The starting design is a 66-residue minibinder whose two helices, joined by a loop, lie against the strands and neighboring loops of ribosomal silencing factor RsfS from Eubacteriales. All structures and outcomes described here are computed, and none has been confirmed by experiment.

Target: MSENKYLRTIVKALDDKKGNDIRVIRISEISSMCDYLVIADGSNRNQVQAMCNNVEHAMREAGAEMKNREGYANGGWILLDYYDIIIHVFSEKERSFYDLDNIWRDGELLRLGEY

Starting design: SEELKELEERLKFLKELLEGSEDMYNFGIEQGMNPEIKKPVKFFKFLIEDIKEEIKEVEEEIKELQ

The predicted pose of the binder on its target:
């Protein structure tokens, strides 16, 4: 196990709620804010909430303590802070006018199986 | 050289990450978020600053090899 042990738990929890375009980016060599950035989007605000709630549930069962949860009004963009891992989940519906679908597509992604 | 190739690949990655981070930040600003108050937008504000510093460092390393 060469990466943070919670990454697989987070990705599975997001995917179980049909999260779109789930990305894990190691940023520890770039920023001291955290070691990993996780980004995902849901089709609407209700799905974003369900994805975040499922992450919180799965992480609590795995013994992880959440530092903070912050959302923008109406729940269209939520930050989940787990100290070394910062998770951003946002609604694709709010992005439909801005062509944000390709954000992070070519970033340094952890390959499936590296976490 | 392999060292130069690795640095150039890292620079490409950093520039793409910067662009994505700027898009997220600008999206938040266009929605009327205040980056000094809303943590999701504030996170990208700080990440952008860190990425720019790293790009500068990598560019210096590339210059030293040329």

From the binder's first helix, Phe13 and Leu14 rest on target Ile30, while Met24 and Phe27 meet target Trp77. The connecting loop covers target Tyr72. From the second helix, Phe43 and Phe44 lie against target His88 and nearby hydrophobic residues, and Asp50 hydrogen bonds to target Ser31. Every substitution below is in the binder.

In our computational screen, the mutant combining serine 21 to phenylalanine, phenylalanine 43 to tryptophan, phenylalanine 44 to leucine and aspartate 50 to isoleucine is predicted to weaken binding greatly. It has no reliable placement on the target. Tryptophan may crowd the pocket around target Met33, Cys34, Leu37, Ile86 and His88, and isoleucine cannot keep the hydrogen bond to target Ser31.

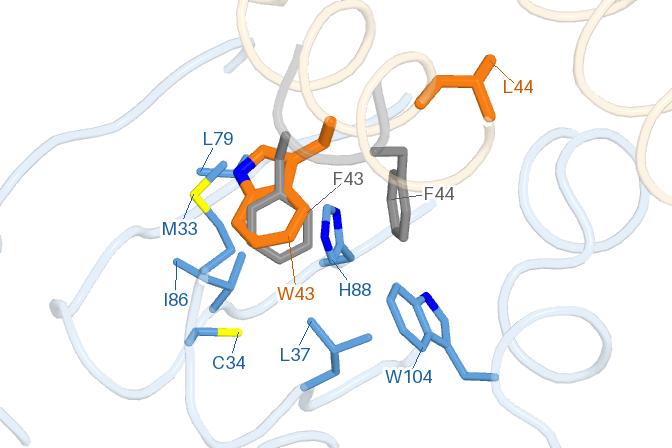
Phenylalanine 43 to tryptophan and phenylalanine 44 to leucine near target Met33, Leu37 and His88, with old side chains gray, new ones orange and target residues blue. Only one of the repeated predictions is pictured each time, with dashes for its possible hydrogen bonds; the text follows the consensus of the predictions, so the two can differ.

Together, lysine 38 to glutamine, phenylalanine 46 to isoleucine, aspartate 50 to glutamate and isoleucine 51 to threonine sharply boost predicted affinity. The longer Glu50 keeps the hydrogen bond to target Ser31 and adds bonds to target Ser32, including its backbone. Ile46 still covers target Met33, Gln38 loosens from target Tyr72, and position 51 stays marginal. The added bonds are a plausible cause, though untested alone. This becomes the best design so far.

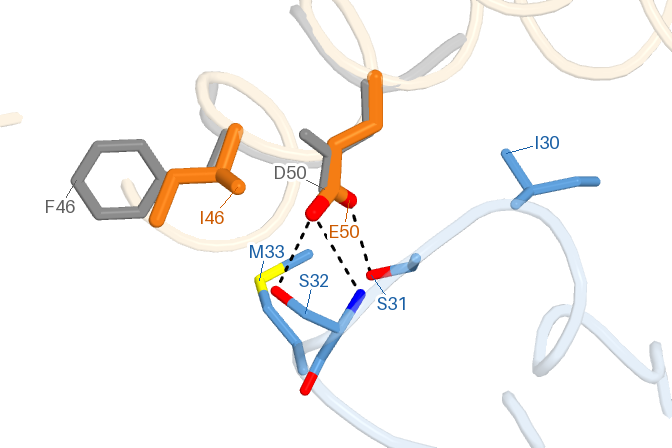
Aspartate 50 to glutamate and phenylalanine 46 to isoleucine beside target Ile30, Ser31, Ser32 and Met33.

With aspartate 23 to asparagine, lysine 39 to glutamate and phenylalanine 43 to leucine applied, binding is expected to be much reduced. No dependable pose emerges. Lys39 lay against target Glu70, so reversing its charge probably brings repulsion, while leucine may underfill the Phe43 pocket.

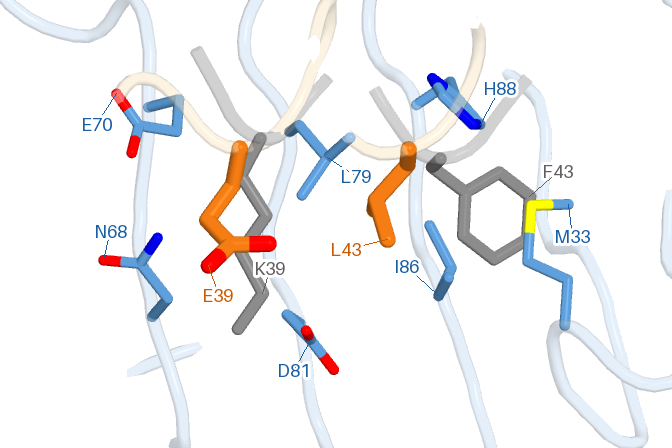
Phenylalanine 43 to leucine and lysine 39 to glutamate near target Met33, Glu70, Ile86 and His88.

The mutant pairing leucine 14 to lysine with phenylalanine 44 to leucine is predicted to bind far more weakly. Its position is uncertain. Lysine would bring a charge to hydrophobic target Ile30, and leucine removes the ring that lay against target Trp77 and His88. Either could be costly.

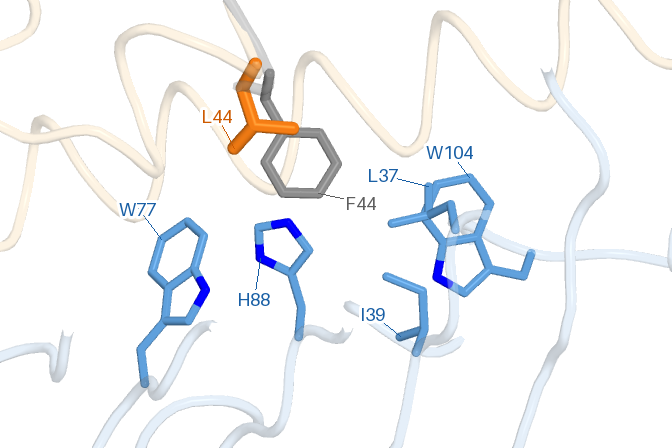
Phenylalanine 44 to leucine, overlaid on the earlier pose, near target Leu37, Trp77 and His88.

Changing glutamate 16 to alanine and threonine 51 to tyrosine severely compromises predicted affinity, and leaves the pose unresolved. Glu16 only grazed target Ile103, Arg105 and Asp106, as Thr51 did target Ile30, so lost contacts explain little. Tyrosine may be too bulky here.

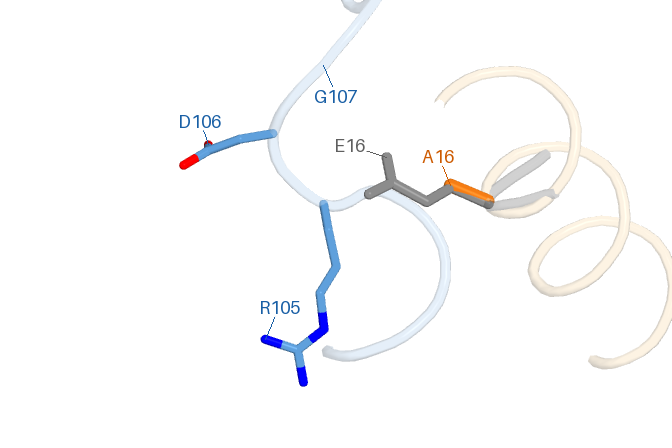
Glutamate 16 to alanine, overlaid on the earlier pose, beside target Arg105, Asp106 and Gly107.

With arginine 10 to valine, methionine 24 to tyrosine, leucine 47 to threonine and glutamate 54 to asparagine, modelled binding falls steeply. The mutant finds no convincing pose. Valine cannot keep Arg10's salt bridge to target Glu29, and a rigid tyrosine may not fit where flexible Met24 nestled among target Trp77, Phe90 and Leu100.

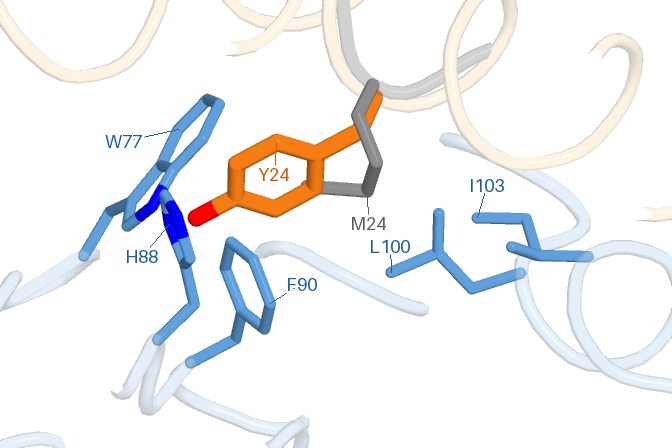
Methionine 24 to tyrosine, overlaid on the earlier pose, among target Trp77, Phe90 and Leu100.

In the screen, leucine 14 to alanine with glutamate 16 to serine is predicted to strengthen binding. Ser16 hydrogen bonds to the backbone of target Ile103 and removes a negative charge near target Asp106. Ala14 only brushes target Ile30, but binder Leu17 now reaches target Ile27 and binder Glu54 meets target Ile30, although Arg10 loses its salt bridge. Smaller side chains may let the helices settle more snugly. Both substitutions are carried forward.

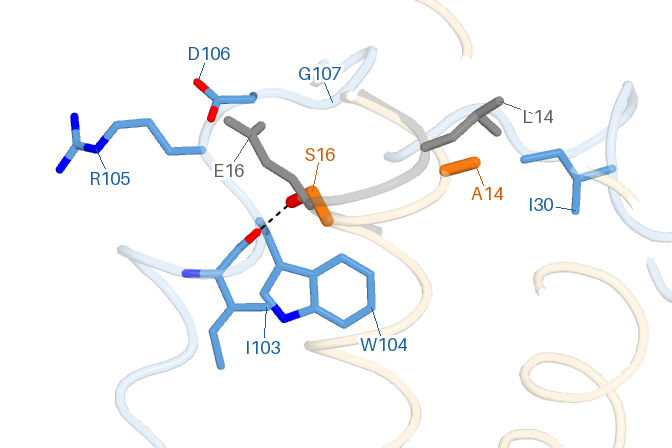
Glutamate 16 to serine and leucine 14 to alanine near target Ile30, Ile103 and Asp106.

Serine 21 to phenylalanine plus lysine 39 to tryptophan greatly compromises computed affinity. Phe21 gains contact with target Ile103 and Trp104, while Trp39 spreads over target Glu70, Gly71, Trp77 and Leu79 and hydrogen bonds to the Trp77 backbone. These contacts belong to a different pose, however, suggesting that the large rings displace the binder from a better fit.

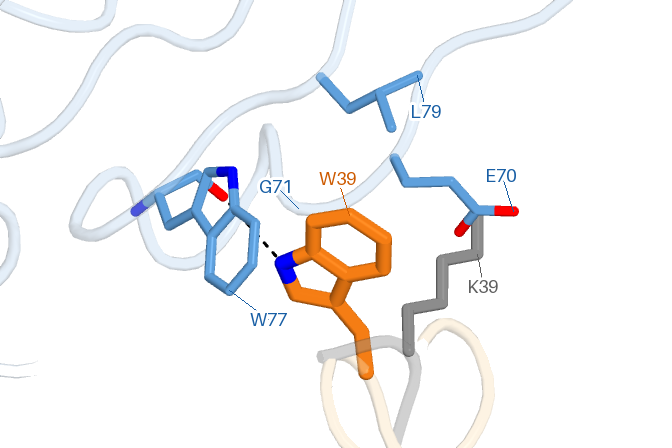
Lysine 39 to tryptophan, with the old binder overlaid on the new pose, near target Glu70, Trp77 and Leu79.

With phenylalanine 27 to leucine, glutamine 31 to methionine, glutamate 50 to glutamine and glutamate 54 to valine applied, predicted binding is much reduced. Neutral Gln50 keeps the bond to target Ser31 but loses target Ser32. Leu27 only skims target Trp77, and Val54 still meets target Ile30. Met31 lies against target Trp77 and Glu94, but its backbone bond to target Tyr72 goes, as does the packing of binder Met33 and Gln38 there. Two separate anchors thus appear to loosen.

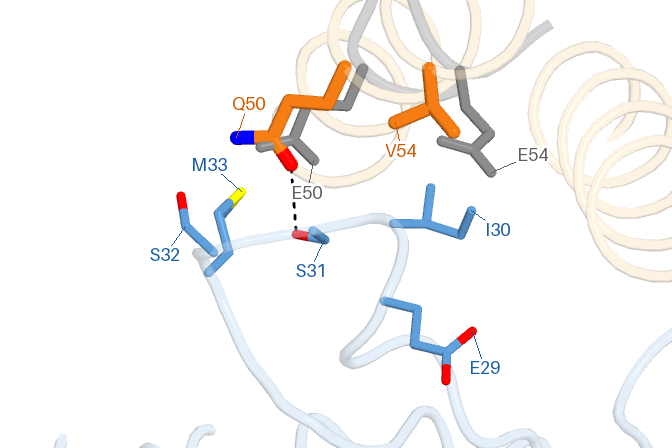
Glutamate 50 to glutamine and glutamate 54 to valine beside target Ile30, Ser31 and Ser32.

Glutamate 30 to tyrosine with proline 40 to alanine is predicted to weaken binding substantially. Position 30 has no lasting contact before or after, while Ala40 gives up proline's hold on target Glu70 and Trp77. The binder shifts, and its loop loses packing against target Tyr72 and Trp77. Proline's rigid ring may help position that loop.

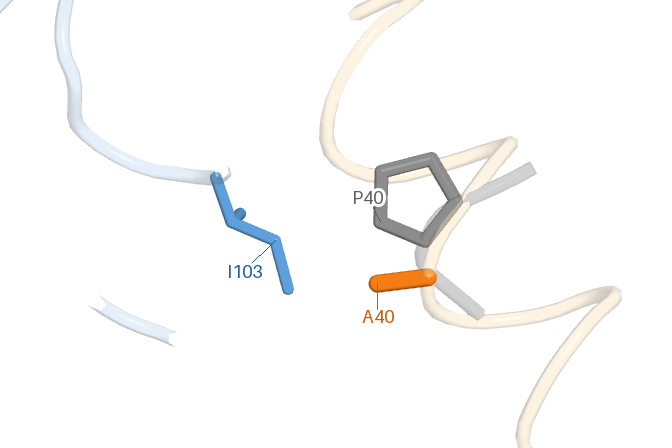
Proline 40 to alanine, with the old binder overlaid on the new pose and target Ile103 drawn.

The mutant carrying glycine 32 to histidine, methionine 33 to phenylalanine and phenylalanine 43 to tyrosine loses much of its predicted affinity. It cannot be placed with confidence. The first two substitutions add bulk to the loop beside target Tyr72, and the third would put a hydroxyl into a largely nonpolar pocket.

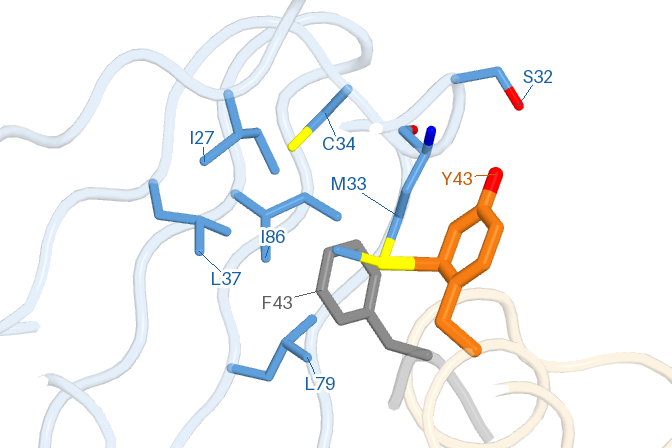
Phenylalanine 43 to tyrosine among target Met33, Cys34, Leu37 and Ile86.

With arginine 10 to phenylalanine, phenylalanine 27 to leucine and valine 58 to threonine applied, binding is expected to be enhanced. Arg10 had no persistent partner left, whereas Phe10 covers target Glu29 and Ile30. Leu27 keeps target Trp77 and trades target Glu94 for Phe90, a more natural hydrophobic partner. Position 58 stays clear of the target. Binder Leu17 also gains target Ile30, and binder Gly32 forms a backbone hydrogen bond to target Tyr72. Leu27 appeared in an earlier losing mutant, so its company evidently matters. This is now the best design so far.

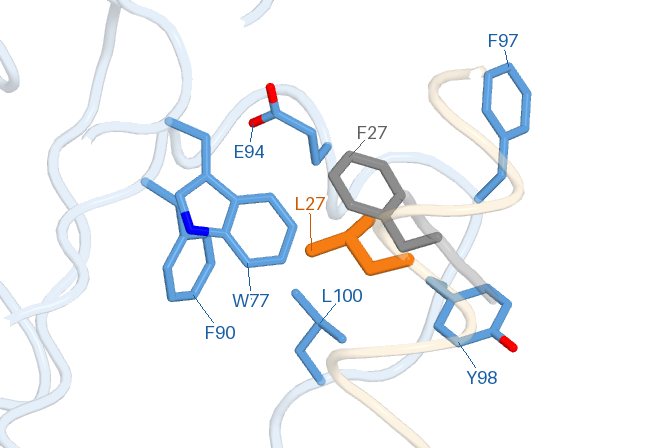
Phenylalanine 27 to leucine near target Trp77, Phe90 and Glu94.

In the screen, aspartate 23 to asparagine, proline 40 to tryptophan and glutamate 50 to histidine are together predicted to weaken binding drastically. No trustworthy pose remains. Tryptophan probably overfills proline's place against target Trp77, and histidine is a poor replacement for the carboxylate that held target Ser31 and Ser32.

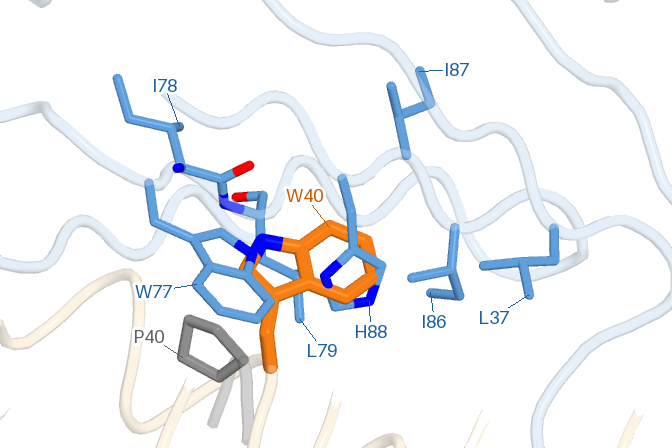
Proline 40 to tryptophan, overlaid on the earlier pose, near target Trp77, Leu79 and His88.

Combining phenylalanine 10 to leucine, leucine 27 to phenylalanine, glutamine 38 to glutamate and glutamate 54 to valine compromises predicted affinity. Leu10 makes only glancing contact with target Glu29 and Ile30, and Phe27 exchanges target Phe90 for Ser96. Positions 38 and 54 keep their partners. Binder Thr51 gains target Ile30, but binder Leu47 loses target Ile27. Poorer hydrophobic packing is a likely explanation.

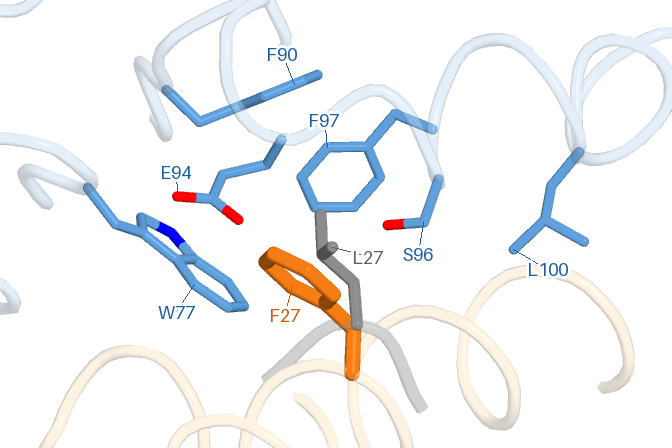
Leucine 27 to phenylalanine near target Trp77, Phe90 and Ser96.

With asparagine 26 to leucine, glutamate 30 to aspartate and glutamate 50 to leucine, modelled binding is greatly reduced. Leu26 now rests on target Tyr98 and Asp30 hydrogen bonds to it, but Leu50 cannot bond to either target serine. Binder Phe10, Leu17 and Gly32 also lose contacts. The gains at this edge apparently cannot repay those losses.

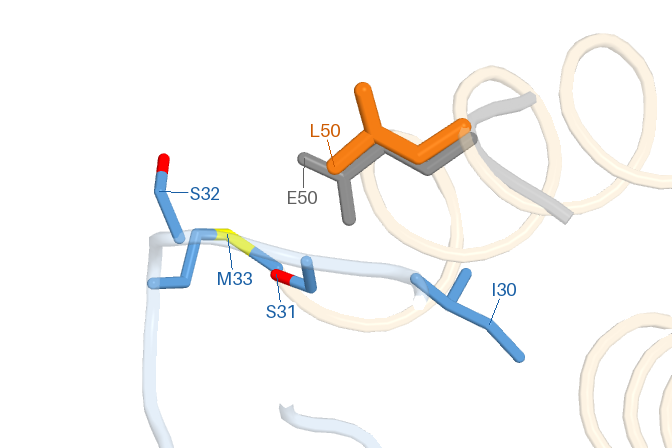
Glutamate 50 to leucine beside target Ile30, Ser31, Ser32 and Met33.

Leucine 47 to glutamate with glutamate 50 to lysine is predicted to weaken binding severely. The pose becomes indeterminate. Glu47 would bury a charge against target Ile27 and Met33, and lysine cannot accept hydrogen bonds from the target's serine loop.

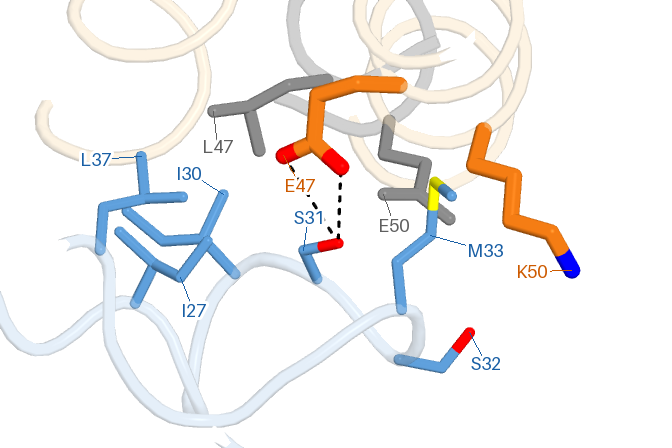
Leucine 47 to glutamate and glutamate 50 to lysine near target Ile27, Ser31, Ser32 and Met33.

The mutant with phenylalanine 13 to asparagine, serine 16 to tryptophan, glycine 32 to methionine and glutamate 50 to tryptophan has far lower predicted affinity. It lacks a credible pose. It removes the ring covering target Ile25 and Ile30, enlarges two small residues and abandons the carboxylate, so no single cause stands out.

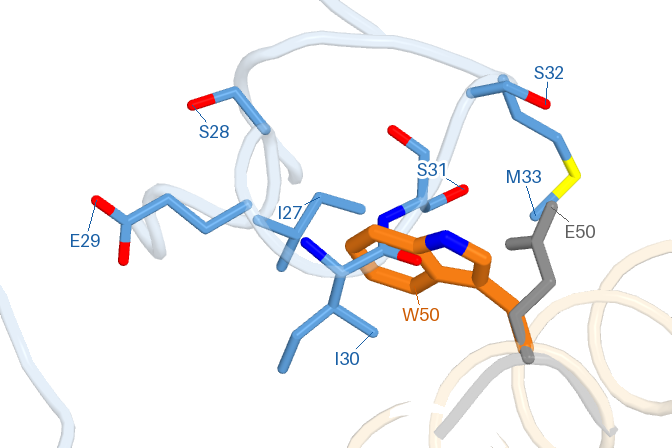
Glutamate 50 to tryptophan, overlaid on the earlier pose, beside target Ile30, Ser31 and Ser32.

With leucine 17 to methionine, phenylalanine 44 to aspartate and glutamate 50 to aspartate applied, binding is expected to drop sharply. Again the placement is unreliable. The starting design accommodated Asp50, so suspicion falls more on Asp44, which puts a charge where a ring lay against target Leu37, Ile39, Trp77 and His88.

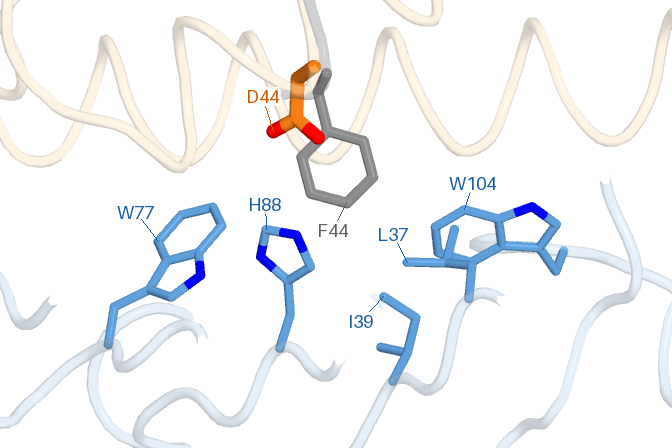
Phenylalanine 44 to aspartate, overlaid on the earlier pose, among target Leu37, Ile39, Trp77 and His88.

In the screen, glutamate 30 to methionine with proline 40 to alanine is predicted to weaken binding. Met30 and binder Leu27 gain target Tyr98, and binder Glu36 engages target Asn74. This time Ala40 keeps target Trp77 and forms a backbone hydrogen bond to target Glu70. Yet binder Gln31, Gly32 and Met33 all lose their hold on target Tyr72. Both Ala40 mutants loosen this region, consistent with proline organizing the loop.

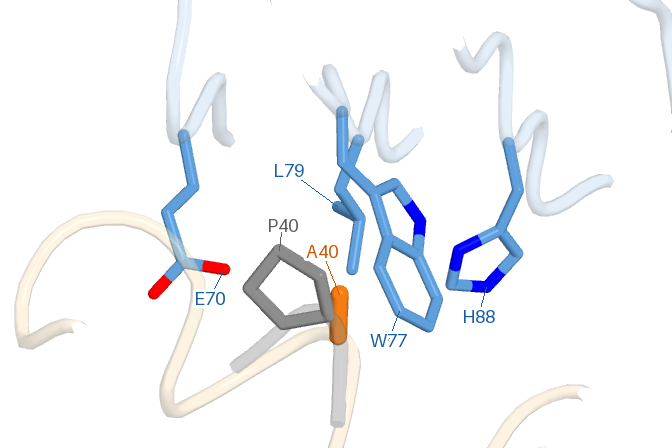
Proline 40 to alanine near target Glu70, Trp77, Leu79 and His88.

The best design overall therefore carries Phe10, Ala14, Ser16, Leu27, Gln38, Ile46, Glu50, Thr51 and Thr58. It is predicted to bind far better than the starting design, with a confidently modelled interface.

Final design: SEELKELEEFLKFAKSLLEGSEDMYNLGIEQGMNPEIQKPVKFFKILIEETKEEIKETEEEIKELQ

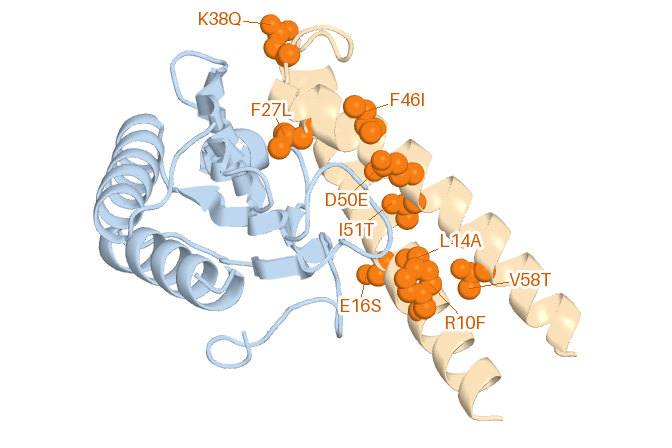
The final complex, with the target pale blue, the binder pale orange and side chains that differ from the start as orange spheres.

Because substitutions came in groups, the preferences at individual positions are inferences. The predictions favor a hydrophobic center, with binder Phe43 and Phe44 against target Leu37, His88 and their neighbors, and flexible or compact Met24 and Leu27 against target Trp77 and Phe90. Binder Phe10, Phe13, Leu17, Ile46 and Leu47 extend that nonpolar cover over target Ile25, Ile27, Ile30 and Met33, alongside small residues at positions 14 and 16.

At the edges, the predictions favor glutamate at binder position 50, long enough to bond to both target Ser31 and Ser32, and lysine at position 39 beside target Glu70. They also favor keeping binder Gly32, Met33 and Pro40, which appear to hold the loop against target Tyr72. They disfavor charges in the hydrophobic center, large rings at positions 39 and 40, and new peripheral contacts gained at the expense of either the target's serine loop or its Tyr72.